Interviewer: The target is outer membrane protein assembly factor BamE from Rhizomicrobium: MAVQPPAPLPTPAPARPKRIVKEETKEPERLASVDPKSLIGLQPNAVERLLGSPTNVTRSTPSLVWTYAGQGCSFKVVFYPDIKTESFHALKFSASNGEDNSCIRNILTVKSNGPS

The starting nanobody, numbered sequentially, is: QVQLQESGGGLVQAGGSLRLSCAASGSISIILFTGWYRQAPGKQRELLASINDDGGTYYADSVKDRFTISRDNAKNTVYLQINSLKPEDTAVYYCNSLILTTSPRLEKYWGQGTQVTVSS

Modelled complex:
């Protein structure tokens, strides 16, 4: 017997709801301001909530490296294991151009705008 | 999709042993951690042992010296050897694994559990 919520069923393609209420597509430019130092100590799911899915994941034992591709920079988050929590936590980060703050903003801008 | 399946449970006399298996299947790149848990009726689920992909292990004080966790990466399977079983070890045993999928996604997965019943 599973003691956890059941795994989500595969979702069929969402039916387009008929919009009876006039509702504009609202895409506020929510450029989240993420301080790179705030990543330290976070587990992967918390980092994913802040930065989104990584472009690439590399296992470099003992570490797990997430790479985010931006325009003109790449940003890496390096996780190390914690056996007691059965997960990883971020201990390092770096931008390829050495400009951590601007690189992380670039990544977030690319993700929030989405290619159209 | 990834699935975990526990096996190896059953009815055993006090003092006996069982070997539990947690087999992972699906689009798996690497299993990074696996923990074995148990839950008896009316009790909270408790962590018993865990193992990471480079061989580090942890054991709860209540089961160290009696339980041994191990893995076979080629089979995507983690084992829990449970020895010197006592009636209070009666529970449903679950595995939980942190898995990097081929997509890639890094997620935790639970198995459905295997019953262990220890008769006095």

Designer: Every structure and outcome here comes from computational prediction, and no binding has been measured.

Interviewer: The first candidate is L106I, in the binder's CDR3. What happens?

Designer: It comes out behind in the prediction. L106 rests against the target's P44 and W66, and with isoleucine the binder has no reliable placement. Both residues are equally large and greasy, so shape probably matters here: isoleucine branches closer to the backbone.

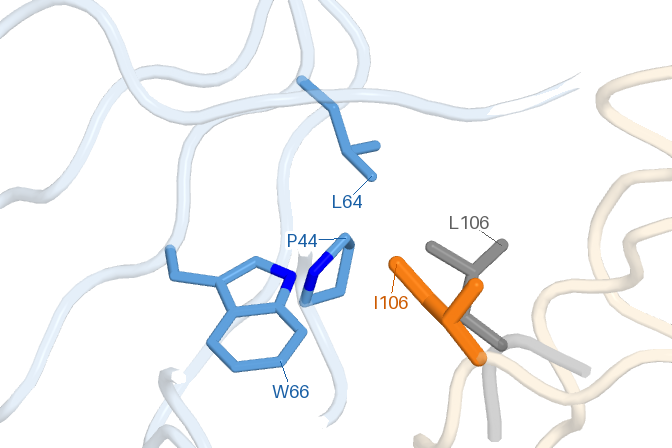
L106I near the target's P44, L64 and W66, with the old side chain gray, the new one orange and target residues blue. Each close-up shows one of several predicted models, with close polar atoms joined by dashes; the description keeps to bonds found in a majority of the models.

Interviewer: And the same swap elsewhere in CDR3, L98I?

Designer: The calculation strongly disfavors it. Leucine lies against the target's F88, while the isoleucine candidate yields no trustworthy complex. Moving the branch may spoil the fit against that aromatic ring.

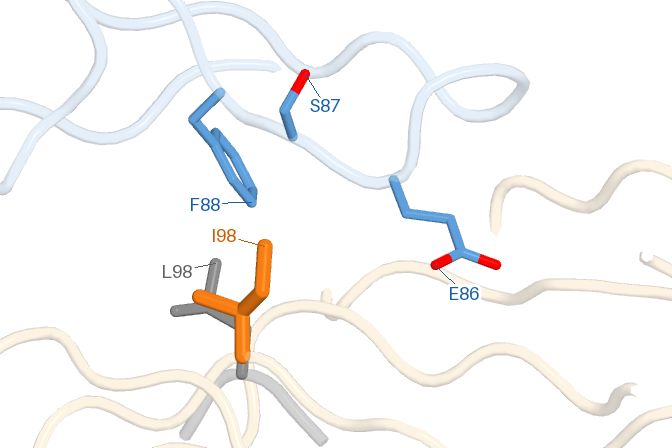
L98I with the target's E86, S87 and F88.

Interviewer: What about P104W, in the same loop?

Designer: It is predicted to bind much more weakly. P104 touches the target's V57, and with tryptophan the binding arrangement becomes uncertain. Proline is compact and restrains the backbone, so added bulk, a looser loop or both could be responsible.

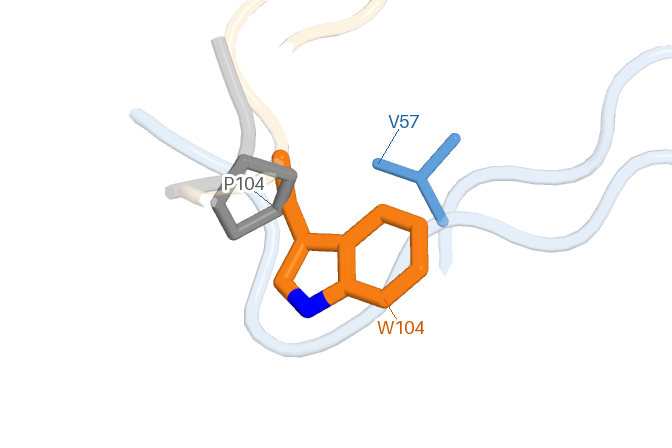
P104W laid onto the parent's pose, beside the target's V57.

Interviewer: R105E reverses a charge in CDR3. How does it fare?

Designer: This mutation is predicted to weaken binding. R105 forms a salt bridge with E48, on a target helix. Glutamate would bring two negative charges together, which may explain why no convincing pose emerges.

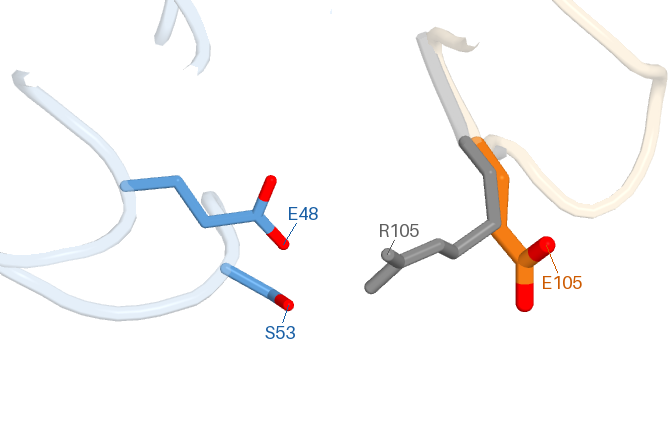
R105E laid onto the parent's pose, with the target's E48 and S53.

Interviewer: And an uncharged residue there, R105P?

Designer: That is disfavored by the calculation too, again without a dependable pose. Proline adds no repulsion, though it constrains the backbone. Neither replacement can pair with the target's E48, so the lost salt bridge is the simplest shared explanation.

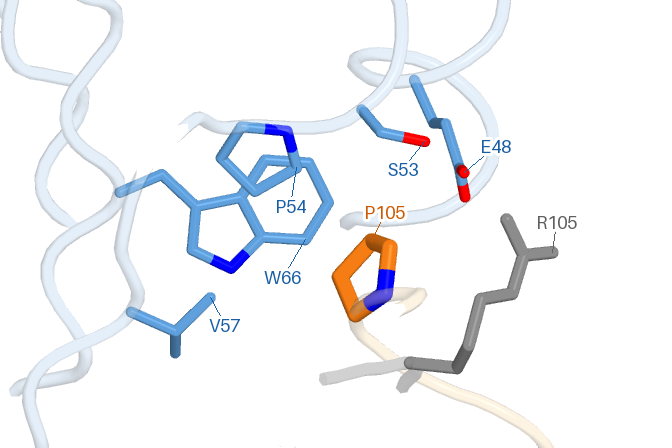
R105P laid onto the parent's pose, with the target's E48, S53, P54, V57 and W66.

Interviewer: Back at position 106, what does L106A do?

Designer: It falls far behind in the prediction, and its placement is unresolved. Alanine is probably too short to cover the target's P44 and W66. Together with isoleucine, it suggests that this patch needs both leucine's reach and its shape.

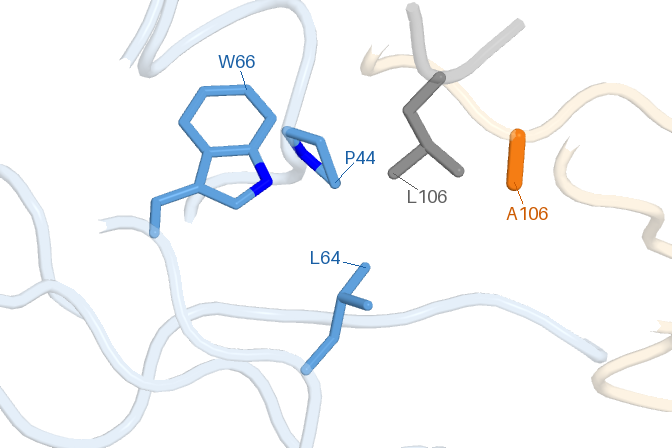
L106A with the target's P44, L64 and W66.

Interviewer: How about K108R, toward the end of CDR3?

Designer: It is predicted to bind more tightly and becomes the parent. Lysine only grazes the target's T85 and E86, whereas arginine hydrogen-bonds to the E86 backbone. Its broad guanidinium group offers more ways to donate such a bond, which may help. The binder's W110 also gains a contact with the target's P5.

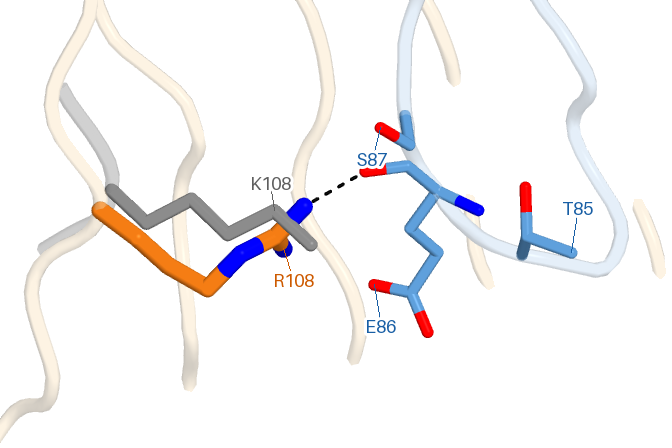
K108R with the target's T85, E86 and S87.

Interviewer: With R108 in place, what does Y58L do in CDR2?

Designer: The calculation favors it, so it is carried forward. Tyrosine hardly meets the target's I83, but leucine nestles against both I83 and K84. The binder's S50 now touches I83 as well, and both S50 and the G35 backbone hydrogen-bond to the target's E86, while the W110 contact disappears. The smaller side chain may let this target loop settle closer.

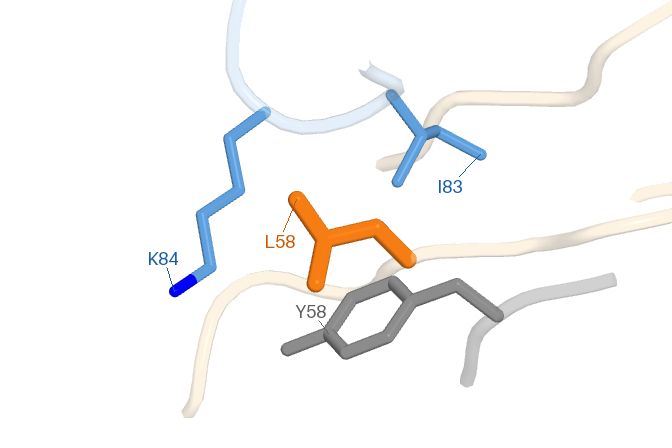
Y58L with the target's I83 and K84.

Interviewer: And its neighbor, T57Y?

Designer: It comes out ahead in the prediction and is the new parent. Threonine and tyrosine both merely brush the target's I83, so the contacts don't explain the gain.

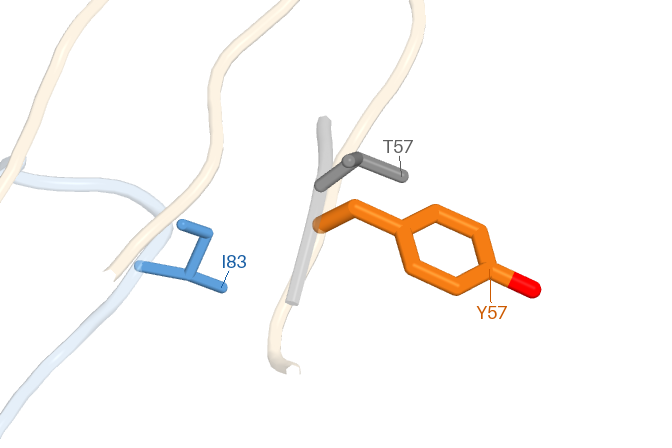
T57Y beside the target's I83.

Interviewer: Staying in CDR2, what about D53S?

Designer: Predicted binding is much weaker. D53 makes a salt bridge with the target's R59, and serine offers only a neutral hydrogen bond. The binder's D54 takes over the bridge but leaves the target's T61, and the binder's L47 gains contact with the target's E86. That rearrangement apparently cannot replace a negative charge at position 53.

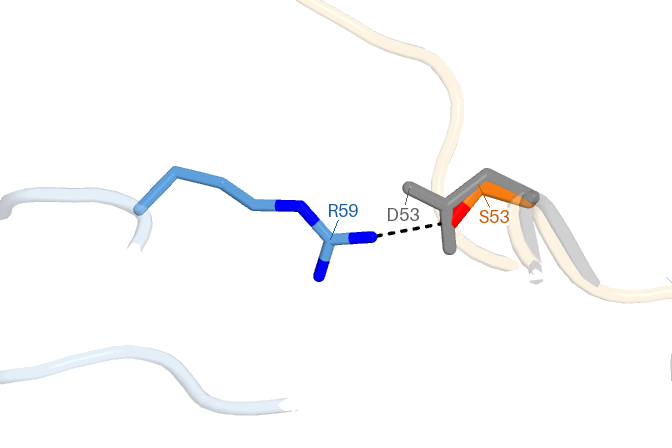
D53S near the target's R59, with the parent laid onto the new pose.

Interviewer: What does F33L do, in CDR1?

Designer: It is heavily disfavored by the calculation. The phenylalanine ring spans the target's P81, D82, I83, E86, S87 and F88, while leucine keeps only E86 and S87. The binder shifts, and its S50 no longer rests against E86. Leucine is hydrophobic too, but seems to lack the broad, flat surface this site needs.

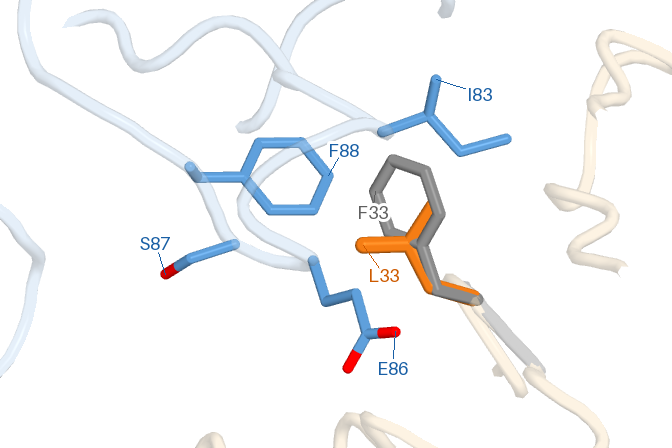
F33L with the target's I83, E86, S87 and F88, the parent laid onto the new pose.

Interviewer: And a hydrophobic residue at 53, D53L?

Designer: The prediction puts it far behind, with no credible pose. Leucine is roughly aspartate's shape but can make neither a salt bridge nor a side-chain hydrogen bond with the target's R59. As with serine, the missing charge is the likely cost.

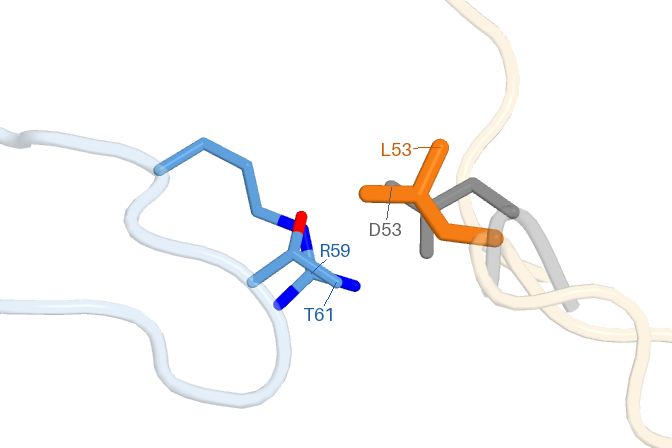
D53L laid onto the parent's pose, with the target's R59 and T61.

Interviewer: How does L58T compare with the parent?

Designer: It is predicted to bind more weakly. In this parent, L58 only lightly touches the target's I83 and K84. Threonine actually sits against I83, and the binder moves, so the contacts give no clear reason. Still, the predictions prefer leucine to both a larger and a smaller residue.

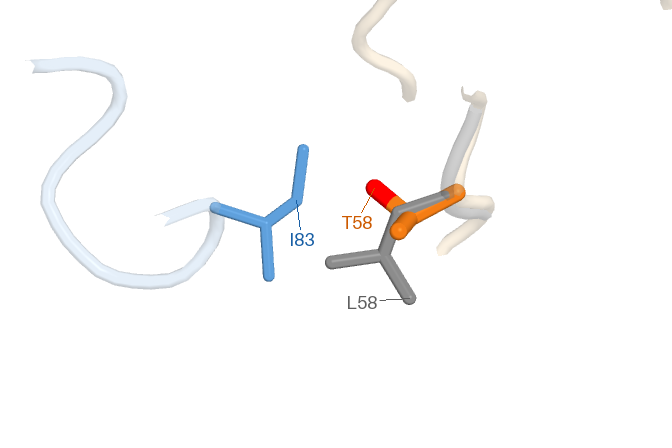
L58T beside the target's I83, with the parent laid onto the new pose.

Interviewer: What about a charge in CDR3, with L98K?

Designer: That is predicted to weaken binding sharply. Leucine's contact with the target's F88 gives way to an uncertain complex. Burying a charge there could be costly, but isoleucine also fares badly, so the site seems to ask for leucine's shape as well as its hydrophobicity.

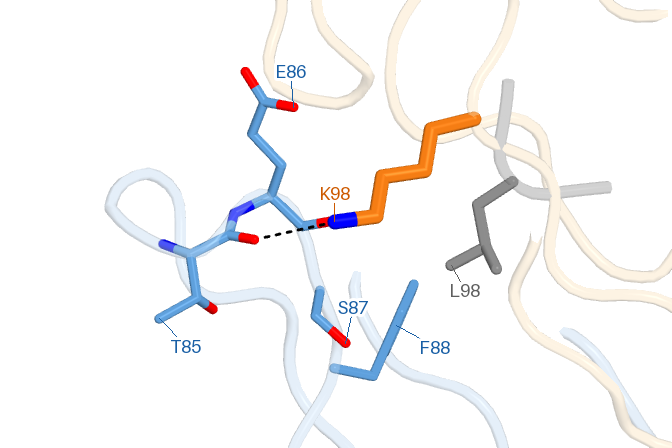
L98K with the target's T85, E86, S87 and F88.

Interviewer: And trimming a CDR2 side chain, with Y57A?

Designer: Alanine comes out behind in the prediction. Like tyrosine, it scarcely reaches the target's I83, although the pose changes. Tyrosine now beats two smaller residues, perhaps by supporting the binder's own loop, but the contacts cannot confirm that.

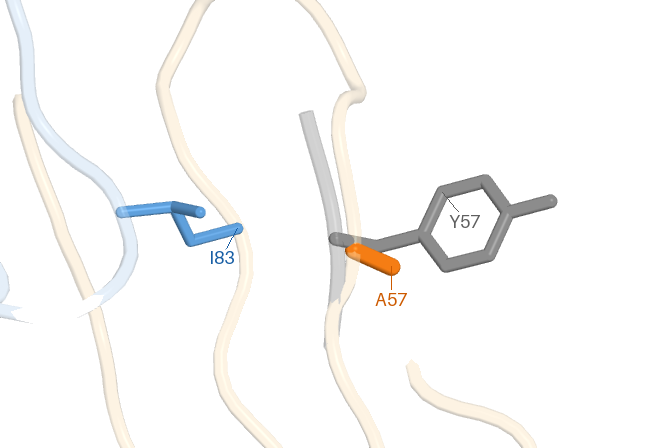
Y57A beside the target's I83, with the parent laid onto the new pose.

Interviewer: What happens with S50V, at the start of CDR2?

Designer: It is predicted to strengthen binding and becomes the parent. Serine touches the target's I83 and E86 and hydrogen-bonds to E86. Valine gives up that bond but keeps both packing contacts in an adjusted pose. A fuller nonpolar fit beside I83 may be worth more than the hydroxyl, especially as the binder's Y37 supplies another hydrogen bond to E86.

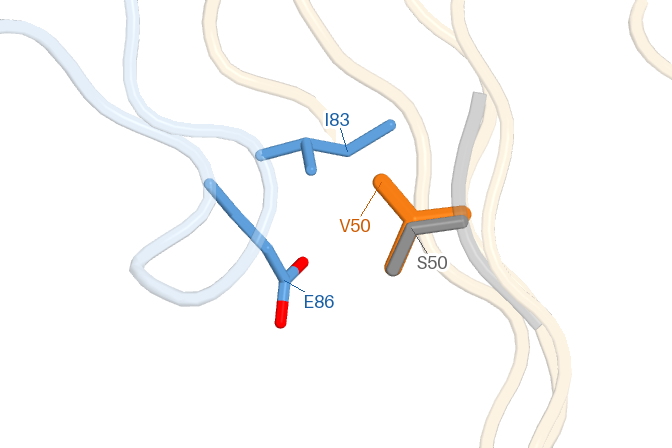
S50V with the target's I83 and E86.

Interviewer: What if a CDR3 side chain goes altogether, as in R108G?

Designer: The calculation disfavors it by a wide margin. Arginine bonds to the backbone of the target's E86, and with glycine the binder finds no well-defined position. Losing that anchor and making the loop more flexible could both contribute.

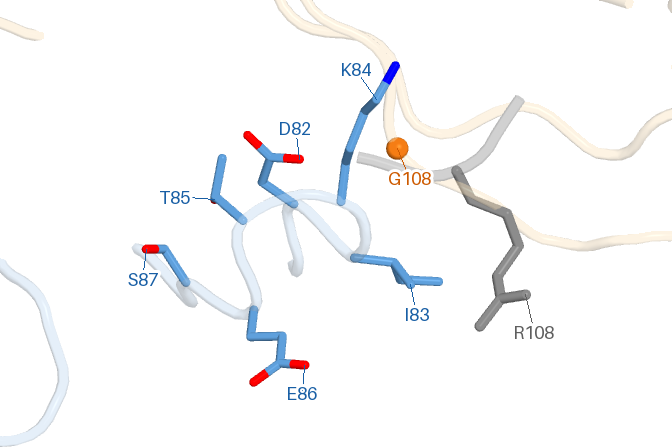
R108G with the target's D82, I83, K84, T85, E86 and S87.

Interviewer: And returning to lysine, R108K?

Designer: It is predicted to bind more weakly, so arginine stays. This time lysine does hydrogen-bond to the backbone of the target's E86, so that bond alone cannot explain arginine's advantage. The binder's L98 loses its contact with the target's S87, which suggests that arginine also helps seat the neighboring residues.

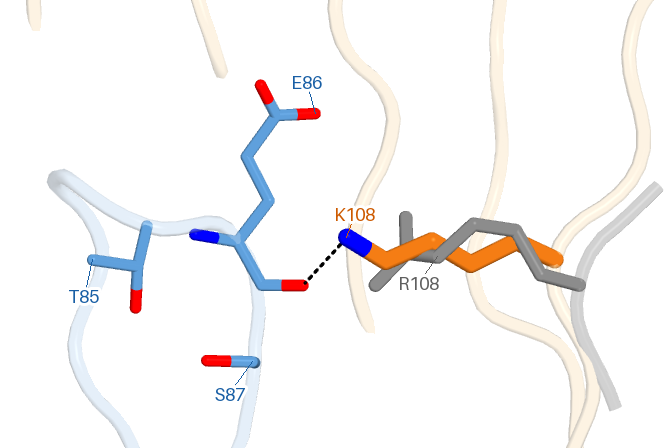
R108K with the target's T85, E86 and S87.

Interviewer: Which design is best overall?

Designer: The one carrying K108R, Y58L, T57Y and S50V. It comes out far ahead of the start in the prediction, and its interface is modelled with confidence: QVQLQESGGGLVQAGGSLRLSCAASGSISIILFTGWYRQAPGKQRELLAVINDDGGYLYADSVKDRFTISRDNAKNTVYLQINSLKPEDTAVYYCNSLILTTSPRLERYWGQGTQVTVSS

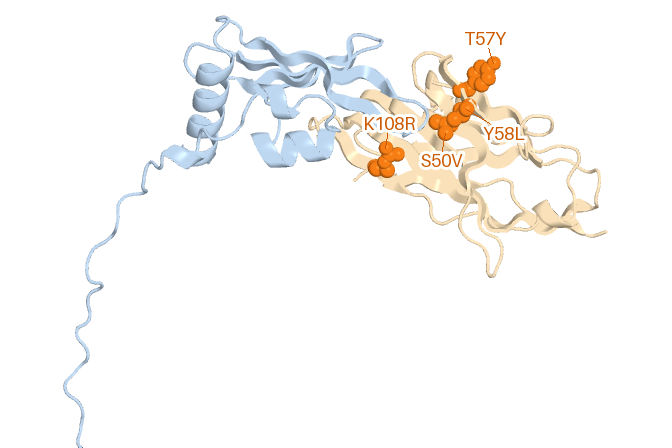
The final complex, with the target pale blue, the binder pale orange and side chains that differ from the start as orange spheres.

Interviewer: So what does this target want from a binder?

Designer: The predictions favor close nonpolar packing around the target's P81 to F88 stretch: a broad aromatic ring at binder position 33, leucine at 98 against F88, valine at 50 against I83 and E86, and leucine at 58 beside I83 and K84. Across the neighboring surface, they favor leucine at 106 on the target's P44, L64 and W66, and proline at 104 on its V57.

Among polar contacts, they favor aspartate at 53 for the target's R59, arginine at 105 for its E48, and arginine at 108 for its E86 backbone. Tyrosine at 57 is also preferred, for no evident reason. The binder's L32, Y37, D54 and L100 make contacts too, but their importance is untested.

The predictions argue against removing either salt bridge, shrinking the side chains at 33, 106 or 108, or putting tryptophan at 104 or lysine at 98. Even conservative swaps deserve caution, since isoleucine for leucine at 98 or 106 and lysine for arginine at 108 are all predicted to weaken binding.